# Nanobody mutations against ribonuclease P protein component 4

The target is ribonuclease P protein component 4 from a Candidatus Woesearchaeota archaeon.

Target sequence: MVKKYINKLKQKKTALERIDELFKKAKESFNKEPKLSNRHAQLARRIAMKYKVKIPAEFKRRICKNCHAYLVPGRNCRVRTRKGHMVYYCLSCKGFMRVGYKAKL

Starting nanobody, numbered sequentially along the chain: QVQLVESGGGLVQAGGSLRLSCAASGSDSRILRMGWYRQAPGKQRDFLAVITIDGGTNYADSVKGRFTISRDNAKNTAYLQMNSLKVEDTAVYYCAARAPSPLFRIYWGQGTQVTVSS

Backbone model:
């Protein structure tokens, strides 16, 4: 009932905090342990799916949709601005992600 | 926690220009998006512009071509260049930022007054 609903909200808040922490760790480990960065990003994605929470767009753009590698623009990923959208090119798998930027804050 | 401090507001004649700055500081320096809103007396807070960490931008139709948002990621600072200012641009201008901690919330600055005289 109400208690069960409140527990689900707490689980989703905890999941978001874990997702944030995992992306922080993925960024921190990229230079020395890039495979660990991939693992952290993949765990964050799995947590988001399990608890049905939406990963913020900026974090989603750090995961290649094709090969799931953790992406660092200027390193293993190129980013280009196009009219009305951005294009992310993964150097690991040669895949493209096209993303609109009509969002507000 | 993130703190946002706006600067650059003031009085300017119509047709003039101003550049607003917003410096972000605090324990979490990961600023995903930075943006500008404004609020005239008796009106709702209106979206003006946003810039993402990767450089994507979006503008409200009312300011396209006159206002330009930019950011310096090393300084965690966003800028709003406002050209061809009109009397109706008079408002309190607020910096906003979305940061991951906690819960990907939005942080707001205290606001800076911009007054455009004819």
């Amino acid at each position: 009932m109400v208690k069960k609903y409140i527990n689900k909200l707490k689980q989703k808040k905890t999941a978001l905090e874990r997702i944030d922490e995992l992306f922080k760790k993925a960024k921190e480990s990229f230079n020395k342990e890039p495979k660990l960065s991939n693992r952290h990003a993949q765990l964050a994605r799995r947590i988001a799916m399990k608890y049905k929470v939406k990963i913020p767009a900026e974090f989603k753009r750090r995961i290649c949709k094709n090969c799931h590698a953790y992406l660092v623009p200027g390193r293993n990923c190129r980013v280009r601005t196009r009219k009305g959208h951005m294009v992310y090119y993964c150097l690991s798998c040669k895949g493209f992600m096209r993303v609109g930027y009509k969002a507000k804050l | 926690q993130v703190q946002l401090v706006e600067s650059g507001g003031g009085l300017v004649q119509a047709g003039g220009s101003l550049r607003l700055s917003c410096a972000a500081s605090g324990s979490d320096s990961r600023i995903l998006r930075m943006g500008w809103y404004r609020q005239a007396p008796g009106k709702q807070r209106d979206f003006l512009a946003v810039i993402t960490i990767d450089g994507g931008t979006n503008y409200a139709d009312s300011v396209k071509g006159r206002f330009t948002i930019s950011r310096d990621n090393a300084k965690n600072t966003a800028y709003l260049q406002m050209n061809s200012l009109k009397v109706e641009d008079t408002a309190v201008y607020y910096c906003a930022a979305r940061a991951p901690s906690p819960l990907f919330r939005i942080y707001w600055g205290q606001g800076t007054q911009v007054t455009v005289s004819s």

All structures here are computed rather than measured, so read every effect on binding as a prediction.

## 1. I53L and P100V

In the starting binder, I53 of CDR2 rests against target E58, while P100 of CDR3 touches target D20 and F59. If the binder undergoes I53L and P100V, its complex with the target is predicted to form more readily, and this variant becomes the incumbent.

The binder shifts on the target. V100 meets L16 and D20, L53 only grazes E58 and F59, and binder R30 gains packing against D20 and F59. Valine may suit the nonpolar surface of L16, but neither mutation can be credited separately.

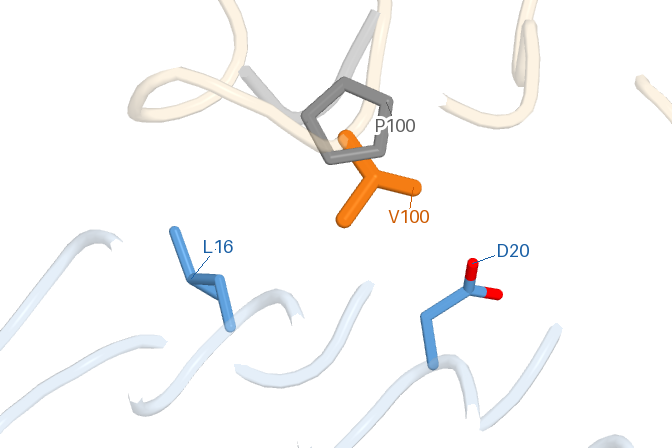
P100V near target L16 and D20, with the old binder overlaid on the new pose; close-ups show the old side chain gray, the new one orange and target residues blue. In every panel, a dashed line is a polar contact in that particular model; the discussion ignores those that don't recur across predictions.

## 2. R30Q, R33H and R98I

Three binder arginines change together. In CDR1, R30 forms a salt bridge with target D20, and R33 forms one with target E58. In CDR3, R98 hydrogen-bonds to the backbone of L105, the target's last residue. The R30Q/R33H/R98I variant is thought to leave the binder far less able to bind the target.

No reliable docked structure emerges. Losing the positive partners of both acidic residues is a plausible cause, though the individual effects cannot be separated.

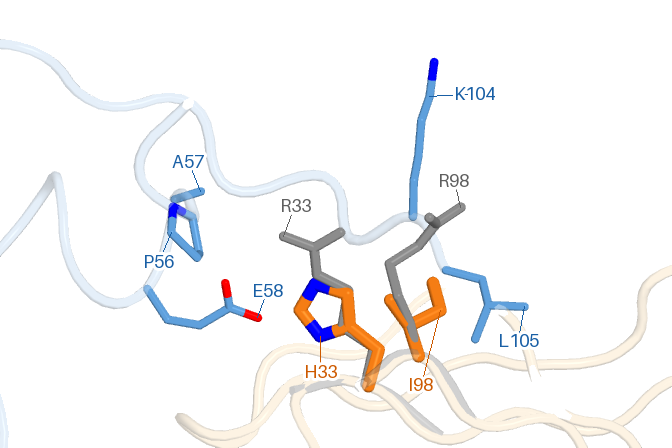
R33H and R98I near target E58, K104 and L105, overlaid on the incumbent's pose.

## 3. R30P, G35W and D54R

Binder R30 pairs with target D20, G35 in CDR1 just reaches target L105, and D54 in CDR2 pairs with target R61. With R30P, G35W and D54R, predicted affinity for the target drops sharply.

The variant has no dependable placement. Proline cannot make a salt bridge, tryptophan needs much more room than glycine, and R54 would face another positive charge. Any of these could be responsible.

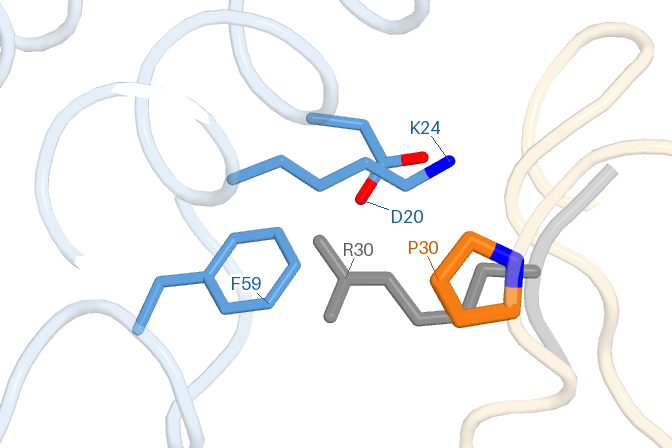
R30P near target D20, K24 and F59, overlaid on the incumbent's pose.

## 4. N58Y

Binder N58, in CDR2, lies against target K102 and A103 and hydrogen-bonds to the A103 backbone. If it undergoes N58Y, the complex is expected to form much less readily.

The tyrosine only skims these residues, and the hydrogen bond disappears. Binder V50 and T52 also lose contact with K104 and A103, respectively. A small amide probably fits this stretch of target backbone better than a large ring.

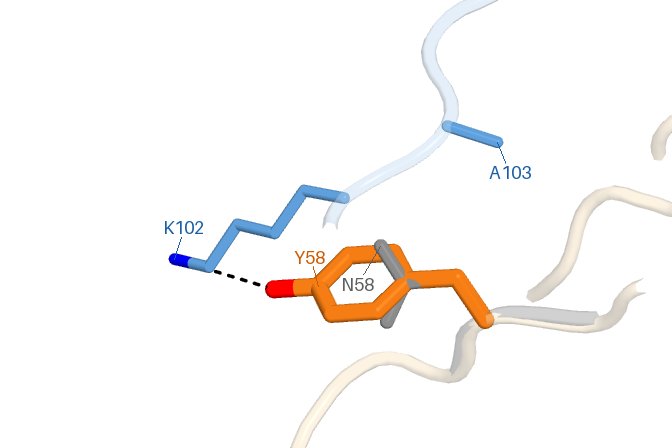
N58Y beside target K102 and A103, with the old binder overlaid on the new pose.

## 5. L32I

Binder L32, in CDR1, sits on the nonpolar target residues P56 and F59. The L32I variant is predicted to leave the binder less able to bind.

I32 keeps P56 but loses F59, although binder V100 picks up that ring. Isoleucine is the same size as leucine but branches nearer the backbone, so shape seems to matter here as well as hydrophobicity.

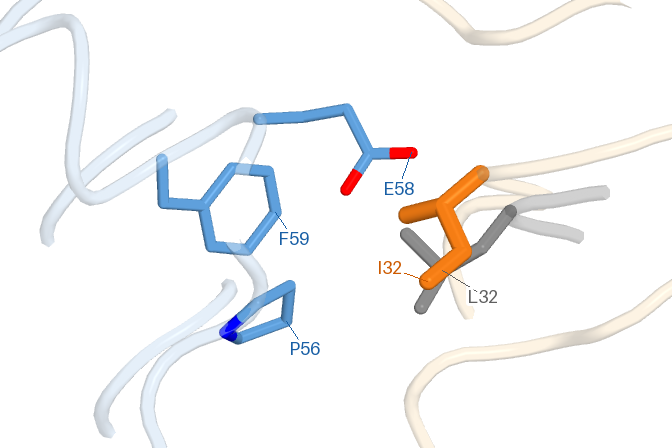
L32I among target P56, E58 and F59.

## 6. T52N

Binder T52, in CDR2, touches both E58 and A103 of the target. In the event of T52N, modeled affinity decreases.

N52 makes only glancing contact with E58 and R61, and binder V50 and N58 lose packing against A103 and K102, respectively. Threonine's compact, partly nonpolar side chain may fill the space between the target's helix and tail better.

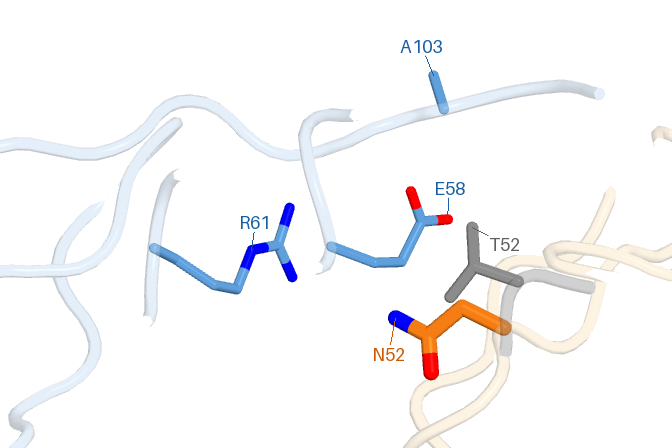
T52N near target E58, R61 and A103.

## 7. R30K and L53K

Besides its salt bridge, binder R30 hydrogen-bonds to the backbone of target D20 and leans on K24 and F59. Binder L53 lightly brushes target E58 and F59. If the binder undergoes R30K and L53K, the complex is predicted to form far less readily.

No convincing pose is found. Lysine preserves the charge at position 30 but lacks arginine's flat, hydrogen-bonding guanidinium group, and at position 53 it introduces a new charge. This variant cannot tell the two effects apart.

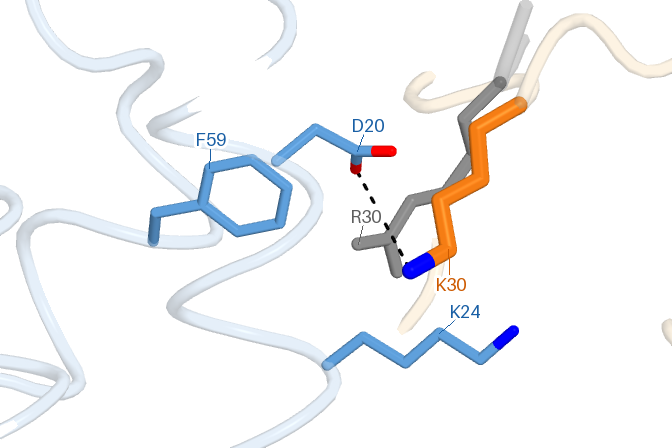
R30K near target D20, K24 and F59.

## 8. L32F, R33K and L53I

Binder L32 covers target P56 and F59, R33 pairs with E58 and touches L105, and L53 sits at the edge of E58 and F59. The L32F/R33K/L53I variant is expected to be much less able to bind the target.

F32 touches P56, E58 and F59, and K33 keeps the salt bridge while adding a hydrogen bond to the K104 backbone. However, I53 has no lasting contact, binder R30 loses F59, and binder V50 loses A103 and K104. These changes do not clearly explain so large a setback.

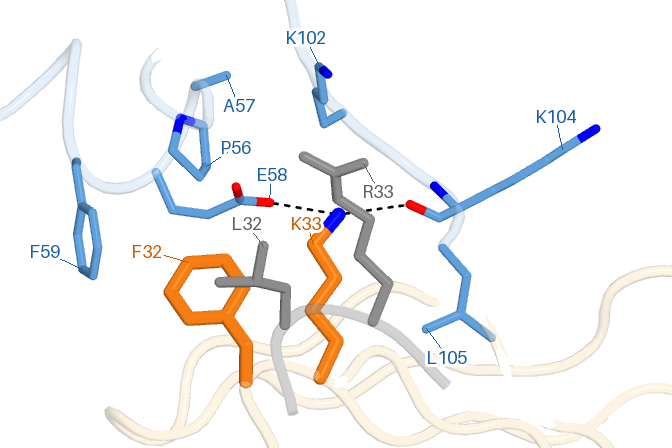
R33K and L32F near target P56, E58, F59, K104 and L105.

## 9. L32E

Binder L32, on target P56 and F59, now changes alone to glutamate. With L32E, predicted affinity falls steeply.

The binder finds no trustworthy position on the target. Burying a carboxylate against proline and phenylalanine is likely to be costly, especially beside the negative charge of target E58.

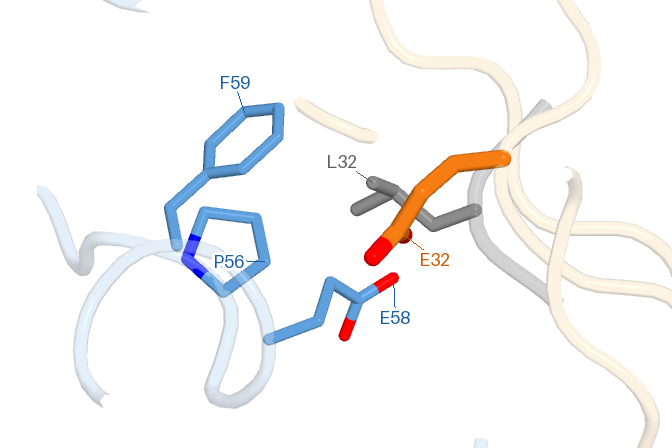
L32E facing target P56, E58 and F59.

## 10. G56I

Binder G56, in CDR2, has no side chain and scarcely reaches target A103. If the binder undergoes G56I, the complex is predicted to form more readily. This variant becomes the incumbent.

I56 settles against target R61, M86 and Y101, bringing a helix, a strand and a loop into one contact patch. Binder L53 and D54 also close onto E58. The isoleucine probably helps by covering nonpolar surface that glycine left unused.

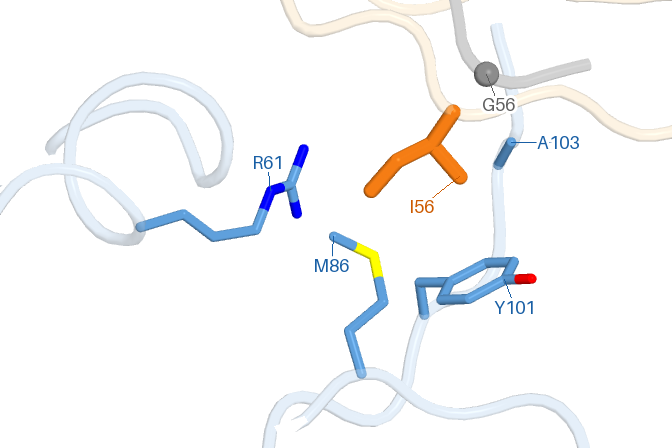
G56I with target R61, M86, Y101 and A103.

## 11. D28T and S29L

In CDR1, binder D28 has no consistent target contact, and S29 only brushes target D20. The D28T/S29L variant is thought to leave the binder less able to bind.

T28 grazes K24, while L29 finds no steady partner. Binder R30 loses the hydrogen bond from its own backbone to D20 and moves near the positive K24. On this background, the pair appears to disturb R30 without adding useful packing.

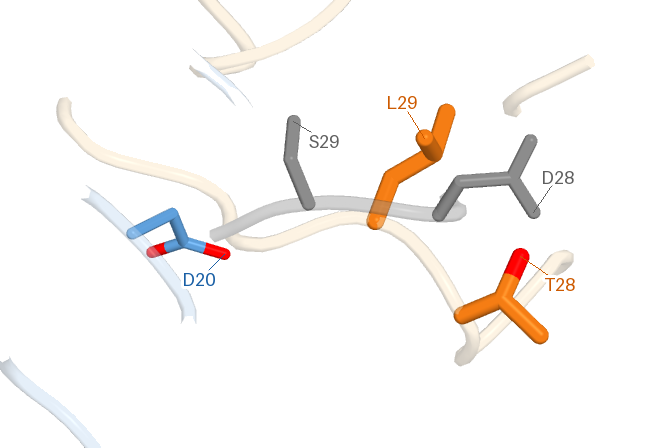
S29L and D28T near target D20.

## 12. R33T

Binder R33 forms a salt bridge with target E58 and packs against both E58 and L105. In the event of R33T, computed affinity decreases greatly.

T33 still touches L105 and hydrogen-bonds to E58, but the salt bridge is gone. Binder R30 also loses hydrogen bonds and packing at D20. A short, neutral side chain seems a poor substitute for arginine's reach and charge.

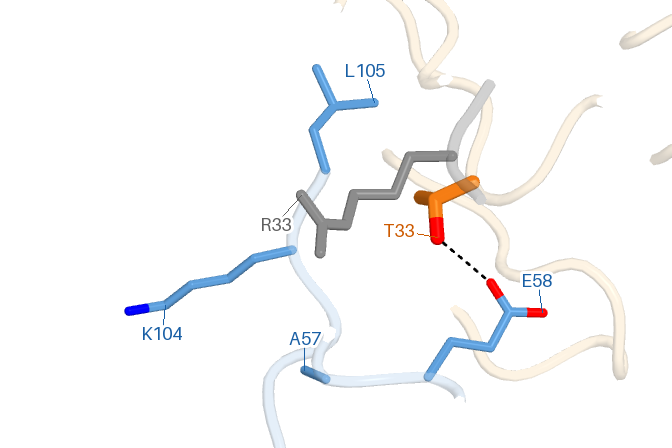
R33T near target E58, K104 and L105.

## 13. L53K

In the incumbent, binder L53 packs against target E58. If the binder undergoes L53K alone, the complex is expected to form far less readily.

Despite their opposite charges, K53 hardly touches E58 and makes no salt bridge. Binder T52 also loses E58, and R30 loses backbone hydrogen bonding at D20. Leucine's packing apparently matters more than a possible charge pair. This mutation may therefore account for part of the result in variant 7.

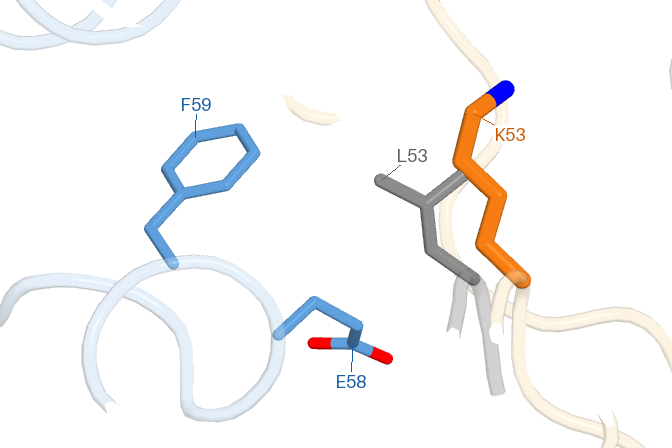
L53K beside target E58 and F59.

## 14. D28T, S29L and P102L

Binder D28 makes no lasting contact, S29 skims target D20, and P102 in CDR3 rests on target K13. The D28T/S29L/P102L variant is predicted to leave the binder better able to bind, and it becomes the incumbent.

L102 lies against K12, L29 now packs on E17 and D20, and T28 grazes D20. Binder R33 gains a hydrogen bond to the K104 backbone, while R98 loses its bond to L105. Only P102L distinguishes this variant from variant 11, so it reverses the outcome on that background, perhaps by letting both loops settle along the target helix. Its effect alone is untested.

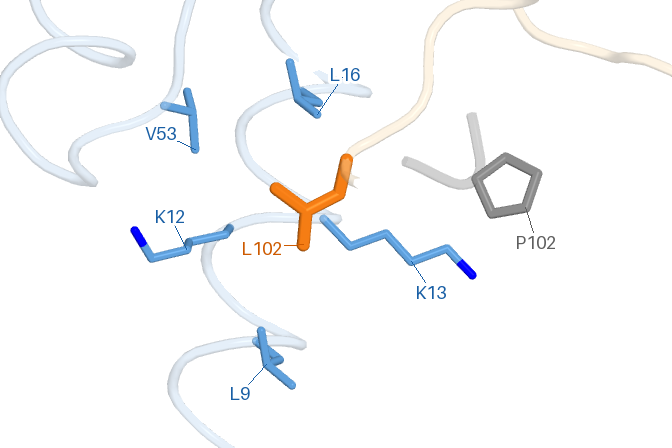
P102L near target L9, K12, K13, L16 and V53, with the old binder overlaid on the new pose.

## 15. N58R

Binder N58 touches target A103 and hydrogen-bonds to its backbone. In the event of N58R, affinity is expected to decrease.

R58 keeps touching A103 but reaches on to Y101 and hydrogen-bonds there instead. Binder R33 loses packing against E58 and approaches the positive target R61. As with tyrosine, a larger residue gives up the A103 backbone bond and seems to unsettle its neighbors.

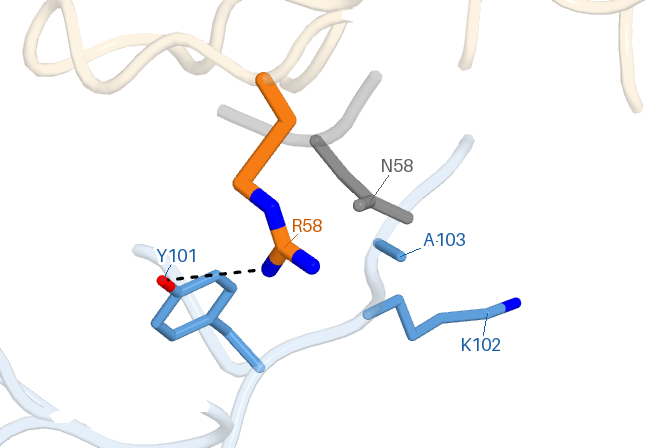
R58 replacing N58 near target Y101, K102 and A103.

## 16. R33N

Binder R33 pairs with target E58, touches L105 and hydrogen-bonds to the K104 backbone. If the binder undergoes R33N, the complex is predicted to form much less readily.

N33 retains K104 and L105 but loses E58, as do binder T52, L53 and D54. Binder R98 forms a replacement salt bridge with E58, evidently without making up the loss. Together with R33T, this suggests that arginine helps hold E58 where CDR2 can pack against it.

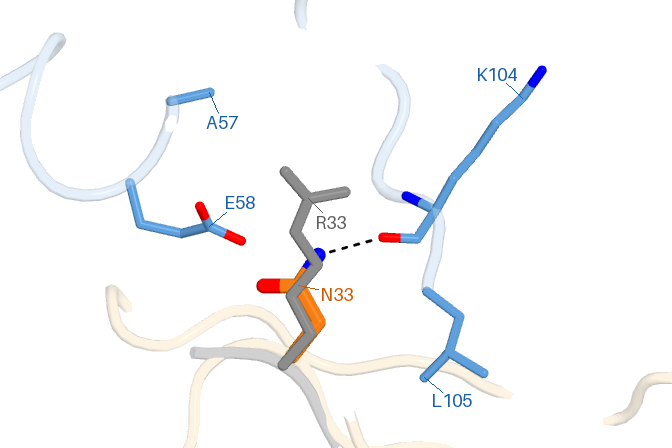
R33N near target E58, K104 and L105.

## What the target wants from a binder

The best design is variant 14, carrying D28T, S29L, I53L, G56I, P100V and P102L. Its modeled interface is confident, and it is predicted to bind far better than the starting nanobody.

Final sequence: QVQLVESGGGLVQAGGSLRLSCAASGSTLRILRMGWYRQAPGKQRDFLAVITLDGITNYADSVKGRFTISRDNAKNTAYLQMNSLKVEDTAVYYCAARAVSLLFRIYWGQGTQVTVSS

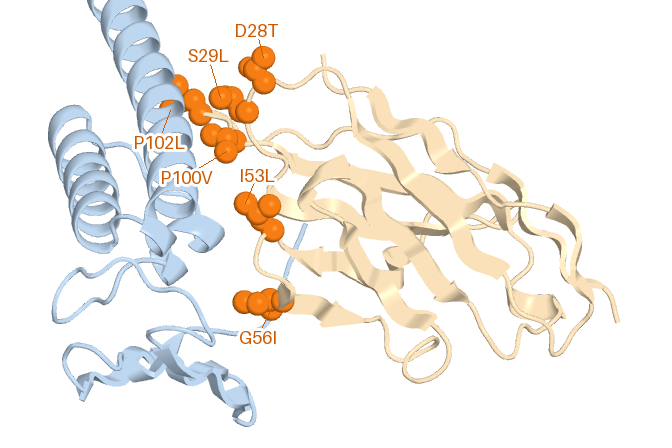
The final complex, with the target pale blue, the binder pale orange and side chains that differ from the start shown as orange spheres.

The predictions favor arginines facing the target's acidic residues: binder R33 at E58 and R30 at D20. The evidence is firmer for R33, because R30 changes only alongside other residues. Binder D54 supplies the opposite charge for target R61.

Around these pairs, the models favor well-fitted aliphatic side chains. Binder L32 covers P56 and F59, L53 rests on E58, and I56 fills the patch at R61, M86 and Y101. V100, L29 and L102 line the helix from target K12 to D20, though all three arrive in combinations.

Near the target's tail, compact polar residues are preferred at binder T52 and N58, the latter bonding to the A103 backbone. Binder Y37, V50, A96, R98 and I106 surround target L105, but none is tested alone.

The predictions argue against short neutral residues at binder position 33, glutamate or isoleucine at 32, asparagine at 52, lysine at 53, bulky residues at 58, and the D28T/S29L pair without P102L.